Exploring a nanobody's interface with a Nocardia DUF6630 protein

Target, a DUF6630 domain-containing protein from Nocardia (possibly one domain of it): MAIGELQRAALFEIVELWSPFVDESRSDLAAVLDDDDDQGPEGVLVDSLRGYCLTYCDWKSDPPEIRSYLERLPLCPPELTWEWYDWNDQGRWDPDDLRKFLWPLADRCLTLGVAVVGVYVDGDGFTLGFIGVDKLDRLLKLAATAEAKIYVHRTGAPLP

Starting nanobody: QVQLVESGGGSVQAGGSLRLSCAASGRTSSIEQYAWFRQAPGKERENVAVIILFIDLTYYAESVKGRFTISRDNAKNTVYLQMNSLKPEDTAVYYCAAMEEIIVGGTRPGEYDYWGQGTQVTVSS

Predicted starting complex, target first:
């Protein structure tokens, strides 16, 4: 299905709101949209943001690998520490329940004013990224306009 | 952890209105998003409406847009579905669902953590 004009405008606004490399991400988005390869709004968004503010994790990624990917993102909070996770407890990791890692991570990041988010991808993998909590309301409204499926990972704490 | 109880179902003639309620109890502060789903006999369960609490964002299935309204009363931990201009094809069991994450575009039943028992809505011609 073709991406409409309202959706296109919202996608560009998402890139402007979220990417730490706005000019590069806008250029990549424009190129992907011109390619006309029947990608949906999630696909074009991931293609334009991956490597800037989103990382891709395949289903086999474990907490050390996910941490490594996240720490490479420019928006990873410099104050983020990892003592909340038991790196020596191999028996507690469950690749079928990412919440055991992602929800404590998200709770930690919220204390730093940062949300952990993802853009949906088909298949077994997932994307992760960081965005300031102050931008989250705008991001989610733009995602709805763009018809792009976006997740916010958090546990039990209401956002302001 | 969270219990959801629907009420307000019943029989009505085409063109009529009903208001469904979904009362939530338990650890309701963890809920980020509610939805209404429905299932007609022999059909798959389908999304009707969604409300994302954080940003007060609502969206609807195309088949009910303009006729149905999802809303909430935070003081009562209750979500509503106002159904106007009802048609026979709206006949179904209606379910309230909730989840502890925000998913914009979260219309799949498997994405929701908690479910009510359902309430029957029957629209006669």
């Amino acid at each position: 299905m073709a991406i409409g004009e309202l959706q296109r405008a919202a996608l560009f606004e998402i890139v402007e709101l979220w990417s730490p490399f706005v000019d590069e991400s806008r250029s990549d988005l424009a190129a992907v949209l011109d390619d006309d390869d029947d990608q949906g709004p999630e696909g074009v968004l991931v293609d334009s943001l991956r490597g800037y503010c989103l990382t891709y994790c395949d289903w086999k990624s474990d907490p050390p690998e996910i941490r490594s990917y996240l720490e490479r993102l420019p928006l990873c909070p410099p104050e983020l520490t990892w003592e909340w996770y038991d790196w020596n407890d191999q028996g507690r990791w469950d690749p079928d329940d990412l919440r055991k890692f992602l929800w404590p991570l998200a709770d930690r990041c919220l204390t730093l004013g940062v949300a952990v988010v993802g853009v949906y991808v088909d298949g077994d993998g997932f994307t992760l990224g960081f965005i300031g909590v102050d931008k989250l309301d705008r991001l989610l409204k733009l995602a709805a306009t763009a018809e792009a499926k976006i997740y916010v990972h958090r546990t039990g704490a209401p956002l302001p | 952890q969270v219990q959801l109880v629907e009420s307000g179902g019943g029989s009505v003639q085409a063109g009529g209105s009903l208001r469904l309620s979904c009362a939530a109890s338990g650890r309701t502060s963890s809920i980020e998003q509610y939805a209404w789903f429905r299932q007609a006999p022999g059909k798959e369960r389908e999304n009707v409406a969604v409300i994302i609490l954080f940003i007060d964002l609502t969206y609807y299935a195309e088949s009910v847009k303009g006729r149905f309204t999802i809303s909430r009363d935070n003081a009562k931990n209750t979500v509503y579905l106002q159904m106007n201009s009802l048609k026979p094809e709206d006949t179904a069991v209606y379910y309230c669902a909730a989840m502890e994450e925000i998913i914009v575009g979260g219309t799949r039943p498997g994405e929701y953590d908690y479910w009510g028992q359902g309430t029957q809505v029957t629209v006669s011609s």

The binder's CDR3 loop pairs backbone to backbone with the target strand Ile150 to Val152, near the positively charged target residues Arg99 and Lys149. CDR2 rests on the target helix carrying Leu136, Asp137 and Leu140. Numbering is sequential along each chain, rather than by an antibody scheme.

All structures and binding outcomes here are computer predictions, not measurements. Each step makes swaps in the incumbent, the best binder so far, and is judged against it.

1. Binder Glu111, in CDR3, forms a salt bridge with target Lys149. Is binding preserved with Glu111Arg? Result: No, predicted binding falls sharply, and no reliable complex emerges. Reversing the charge probably replaces attraction with repulsion, especially with binder Arg108 already near that lysine.

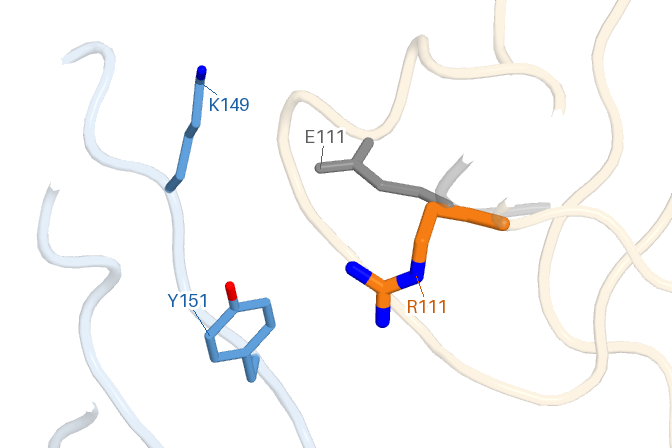
Glu111Arg near target Lys149 and Tyr151, with the old side chain gray, the new one orange and target residues blue. Dashes in these pictures mark polar contacts in a single prediction; the text goes by what most predictions agree on, which may be fewer bonds.

2. Binder Val104 nestles against target Leu140, Ala143 and Ala144 and pairs with the Ile150 backbone; binder Asp113 salt-bridges target Arg99. Is Val104Asn with Asp113Ala a good idea? Result: A bad one, with far weaker predicted binding and an uncertain placement. A polar amide on a greasy patch or the missing charge could each be responsible.

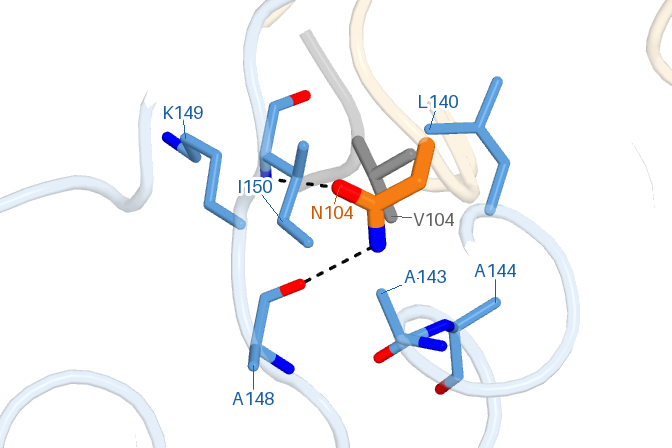
Val104Asn near target Leu140, Ala143, Ala144 and Ile150.

3. Binder Phe54, in CDR2, touches target Leu136 and Asp137, while binder Ile103 lies against target Lys149 and Tyr151. Does Phe54Met with Ile103Glu bind more tightly or more loosely? Result: Far more loosely, as modelled, with no dependable docking. Losing a ring or adding charge at a packing position may hurt, but the swaps cannot be separated.

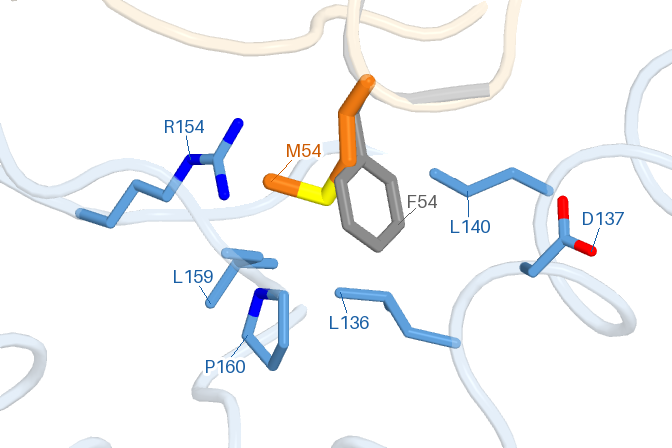
Phe54Met, laid onto the incumbent's pose, near target Leu136, Asp137 and Leu140.

4. Binder Ile102 contacts target Leu140 and Val152 and hydrogen-bonds to the latter's backbone. Is Ile102Phe predicted to strengthen or weaken binding? Result: To weaken it greatly, leaving no trustworthy arrangement. The ring is probably the wrong shape for this space between helix and strand.

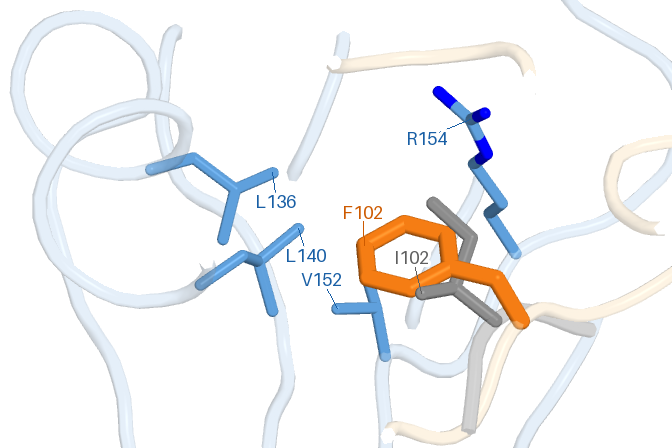
Ile102Phe, laid onto the incumbent's pose, near target Leu140 and Val152.

5. Does Ile103Phe alone, at the contact with target Lys149 and Tyr151, strengthen the binder's hold? Result: No, the predicted hold is much weaker. The ring additionally reaches target Tyr120 and Ile150, but the salt bridges from binder Glu101 to target Arg99 and binder Glu111 to target Lys149 disappear. Its bulk likely displaces the loop.

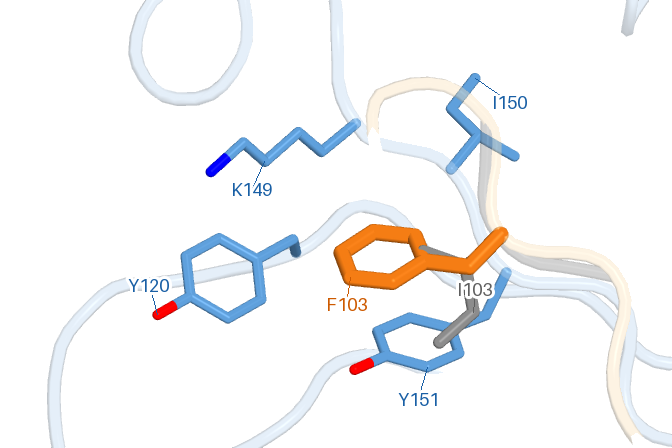
Ile103Phe among target Tyr120, Lys149, Ile150 and Tyr151.

6. What would you expect from Val104Arg, where the binder's valine meets target Leu140, Ala143 and Ala144? Result: Expect much weaker binding; the model finds no convincing fit. A long, charged side chain seems ill suited to this small nonpolar patch.

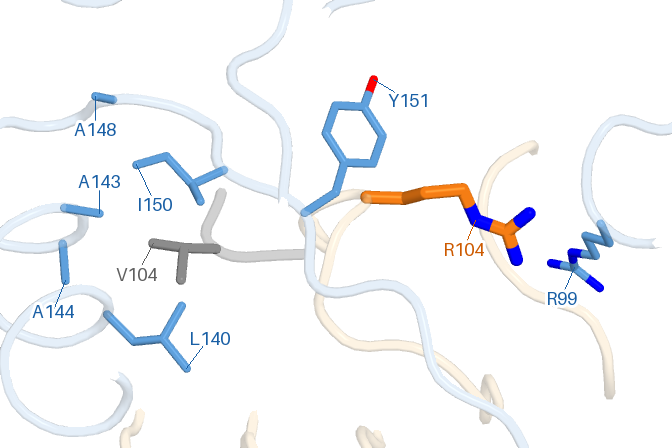
Val104Arg, laid onto the incumbent's pose, near target Leu140, Ala143 and Ala144.

7. Binder Phe54 rests on target Leu136 and Asp137. Is binding preserved with Phe54Tyr? Result: Preserved and improved, by prediction, so this becomes the incumbent. Tyr54 lies against target Leu136 and Leu140. The ring may sit better on the helix, though no hydrogen bond from the added hydroxyl explains the gain.

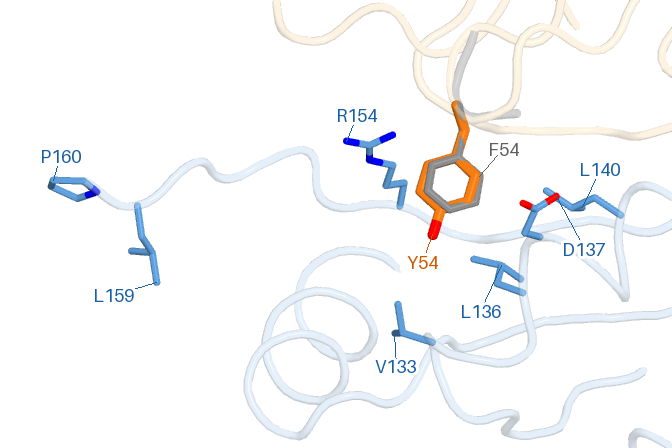
Phe54Tyr near target Leu136, Asp137 and Leu140.

8. Ile103Val shortens the side chain facing target Lys149 and Tyr151: good idea or bad? Result: Neither; predicted binding holds steady, and the incumbent stays. Valine keeps both contacts, suggesting that isoleucine's extra carbon is dispensable. Elsewhere, binder Glu32 trades its salt bridge with target Arg154 for hydrogen bonds to Thr155.

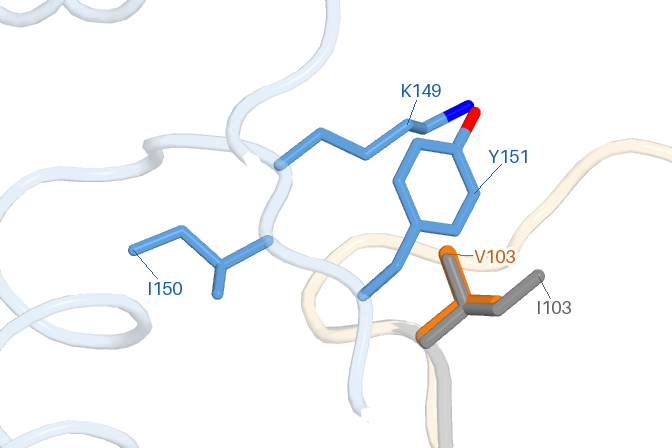
Ile103Val beside target Lys149, Ile150 and Tyr151.

9. Binder Glu101 salt-bridges target Arg99 and hydrogen-bonds to Trp103 and His153; binder Ile103 touches target Lys149 and Tyr151. Does Glu101Gln with Ile103Phe tighten or loosen binding? Result: Predicted binding loosens greatly, with no credible docking. Ile103Phe was very costly alone, so this says little about glutamine.

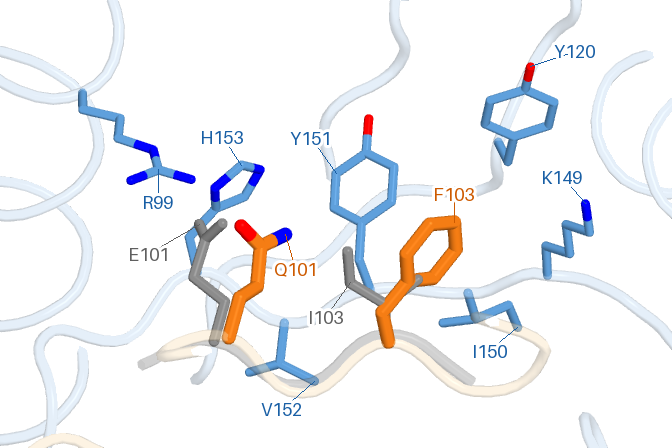
Glu101Gln and Ile103Phe near target Arg99, Lys149, Tyr151 and His153.

10. Binder Tyr54 covers target Leu136 and Leu140. Is Tyr54Pro predicted to strengthen or weaken binding? Result: Neither; it stays about level, and tyrosine is kept. Proline makes no lasting target contact, and binder Glu101 loses its hydrogen bond to target His153. Binder Leu57 now meets target Leu140, which may compensate.

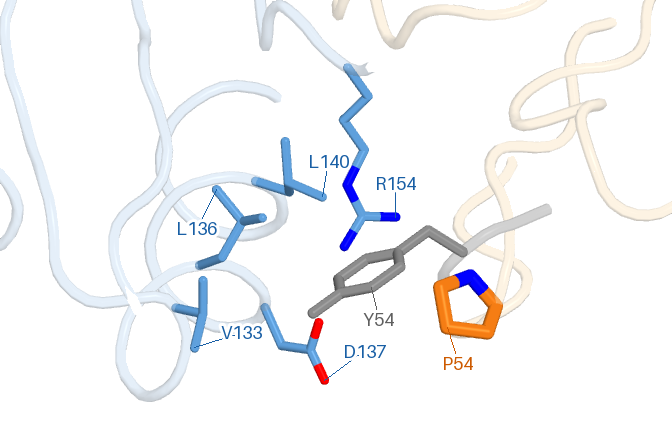
Tyr54Pro near target Leu136, Asp137 and Leu140.

11. Does Glu101Ser, replacing the binder's link to target Arg99, Trp103 and His153, strengthen the hold? Result: No, predicted binding is weaker. Serine only grazes target Trp103 and Val152, and is probably too short to replace either glutamate's polar bonds or its packing.

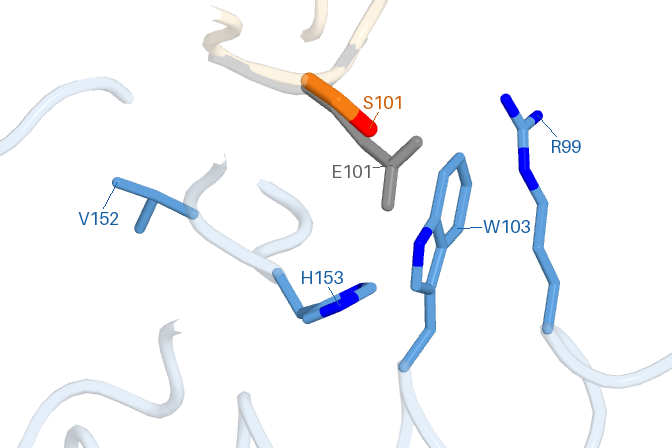
Glu101Ser near target Arg99, Trp103, Val152 and His153.

12. Binder Ile55, in CDR2, contacts target Asp137, Leu140 and Lys141. What would you expect from Ile55Thr? Result: Expect stronger binding; this is the new incumbent. Thr55 still touches target Asp137 and Leu140, and a smaller, polar group may suit this partly charged helix face. Binder Glu32 again shifts to target Thr155, though that shift accompanied no gain in step 8.

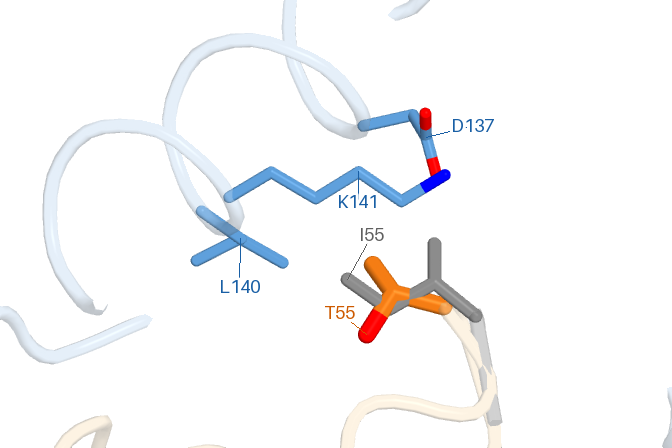
Ile55Thr beside target Asp137, Leu140 and Lys141.

13. Binder Ser29, in CDR1, just brushes target Ala157. Is binding preserved with Ser29Leu? Result: No, it is predicted to drop. Leucine reaches target Pro158, but packing is lost between binder Leu57 and target Lys141, and between binder Glu101 and target His153. The new peripheral contact may nudge the binder off its seat.

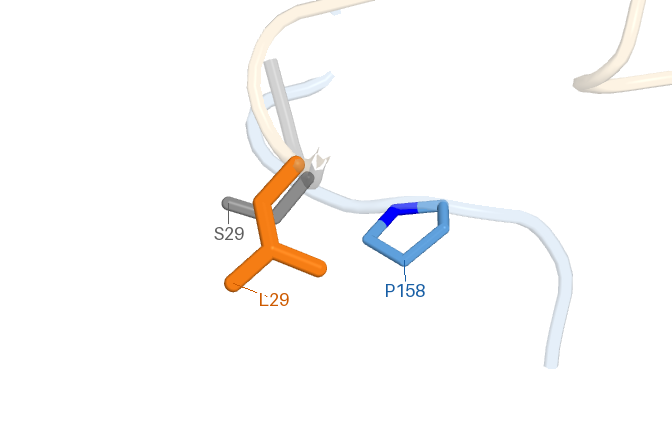
Ser29Leu beside target Pro158.

14. Binder Glu101 engages target Arg99, Trp103 and His153. Is Glu101Met a good idea or a bad one? Result: Neither, really; computed binding is about the same, so glutamate stays. Methionine gives up the polar bonds but lies against target Trp103, Tyr151 and His153. Unlike serine, it seems long enough to compensate through packing.

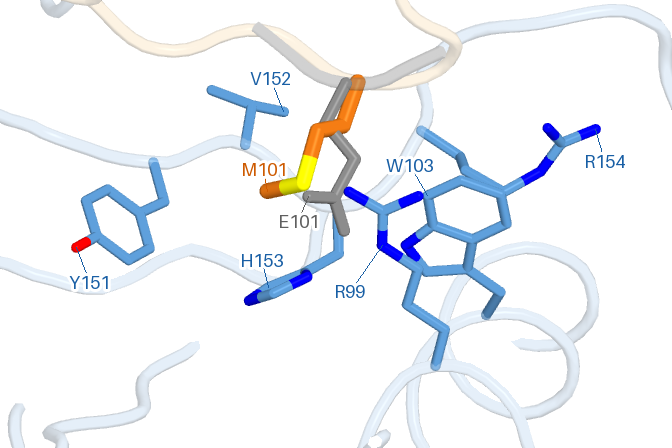
Glu101Met among target Arg99, Trp103, Tyr151 and His153.

15. Binder Tyr54 now touches target Leu136, Asp137 and Thr155. Does Tyr54Thr bind more tightly or more loosely? Result: More loosely, in the prediction. Threonine only skims target Leu140 and Thr155, and binder Glu101 stops packing against target His153. Lost ring contact may contribute, but proline was tolerated in an earlier incumbent, so size alone cannot explain this.

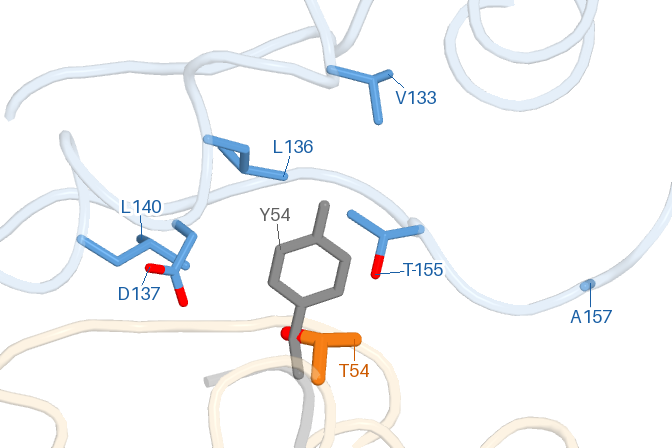
Tyr54Thr near target Leu136, Asp137, Leu140 and Thr155.

16. Binder Glu100 touches target Trp103 and now salt-bridges Arg154; binder Ile103 meets target Lys149 and Tyr151. Is Glu100Tyr with Ile103Val predicted to strengthen or weaken binding? Result: To strengthen it, and both swaps enter the incumbent. Tyr100 rests on target Thr155 and hydrogen-bonds through its backbone to Arg154, while Val103 keeps the old contacts. Binder Glu32 leaves target Thr155, and binder Ser30 gains hydrogen bonds to target Arg154 and Gly156. Valine alone was neutral earlier, so tyrosine is the likelier contributor, perhaps by settling the binder against this target loop.

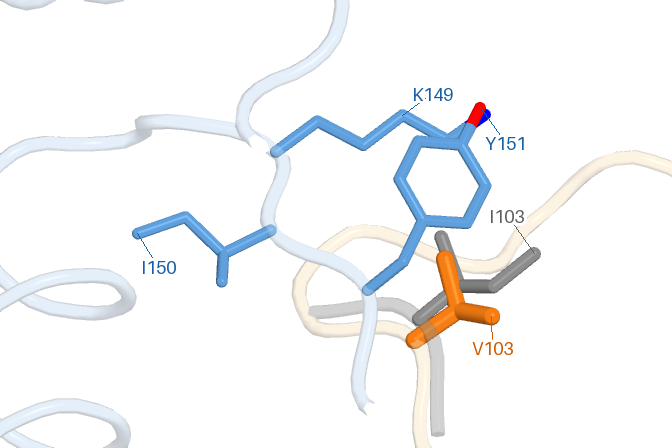
Ile103Val beside target Lys149, Ile150 and Tyr151.

17. Binder Ile102 sits against target Leu140 and Val152. Does Ile102Leu strengthen the hold? Result: No, modelled binding becomes far weaker. Leucine retains the packing and backbone bond with target Val152 but loses Leu140. The two side chains are isomers, so branching probably matters: isoleucine spans strand and helix, and favors a strand conformation.

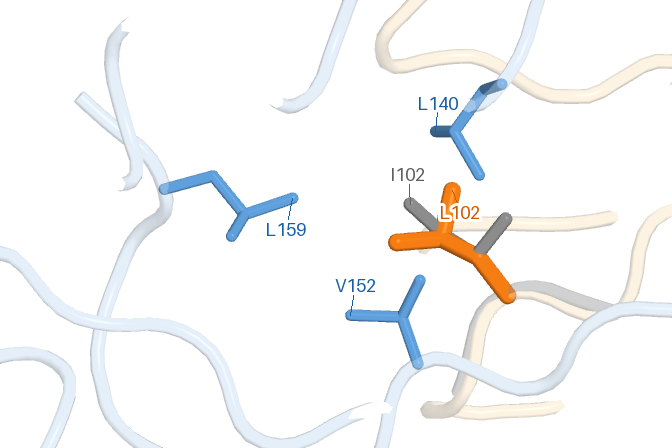
Ile102Leu near target Leu140, Val152 and Leu159.

18. Binder Arg108, in CDR3, sits close to the like-charged target Lys149. What would you expect from Arg108Pro? Result: Expect weaker binding. Proline hardly contacts that lysine, and binder Glu111 loses its salt bridge to it, although binder Glu32 gains contact with target Arg154. Proline's rigid backbone may reshape the loop, outweighing any relief from repulsion.

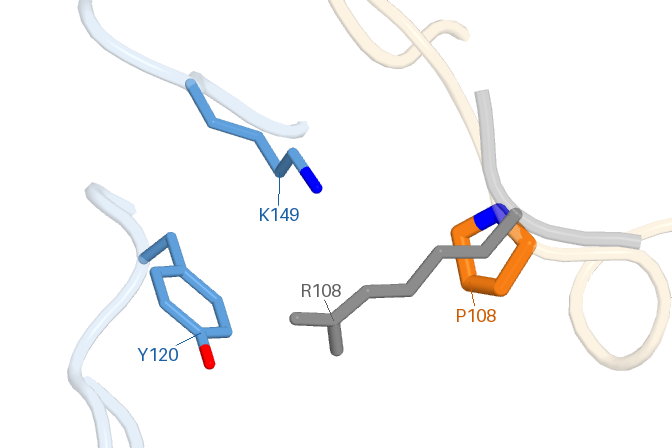
Arg108Pro near target Tyr120 and Lys149.

The best design carries Phe54Tyr, Ile55Thr, Glu100Tyr and Ile103Val. It is predicted to bind far better than the starting nanobody, with a confidently modelled interface.

Its sequence: QVQLVESGGGSVQAGGSLRLSCAASGRTSSIEQYAWFRQAPGKERENVAVIILYTDLTYYAESVKGRFTISRDNAKNTVYLQMNSLKPEDTAVYYCAAMYEIVVGGTRPGEYDYWGQGTQVTVSS

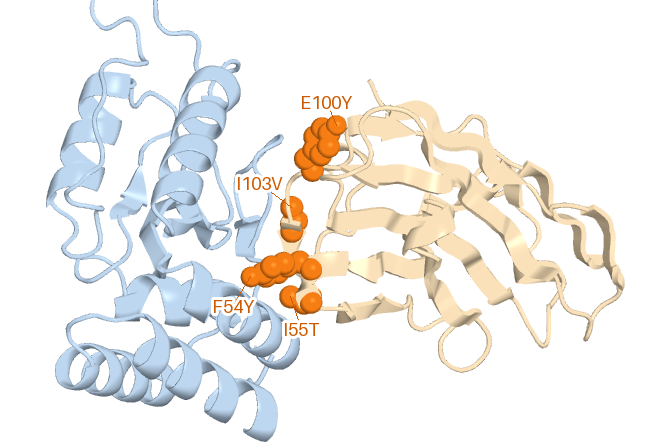
The whole final complex, with the target pale blue, the binder pale orange and side chains that differ from the start as orange spheres.

For this target, the predictions favor a CDR3 core of branched, nonpolar side chains along the target strand: isoleucine at binder position 102, valine or isoleucine at 103, and valine at 104. Binder position 101 needs reach toward target Trp103 and His153, supplied by glutamate or methionine. Binder Glu111 is best kept opposite target Lys149; Asp113 also retains its salt bridge to target Arg99, though it was never changed alone.

Around that core, the predictions favor Tyr54 and Thr55 on the target helix, and probably Tyr100 against the target loop at Arg154 and Thr155. They disfavor phenylalanine at binder positions 102 or 103, leucine at 102 or 29, arginine at 104 or 111, serine at 101, threonine at 54 and proline at 108.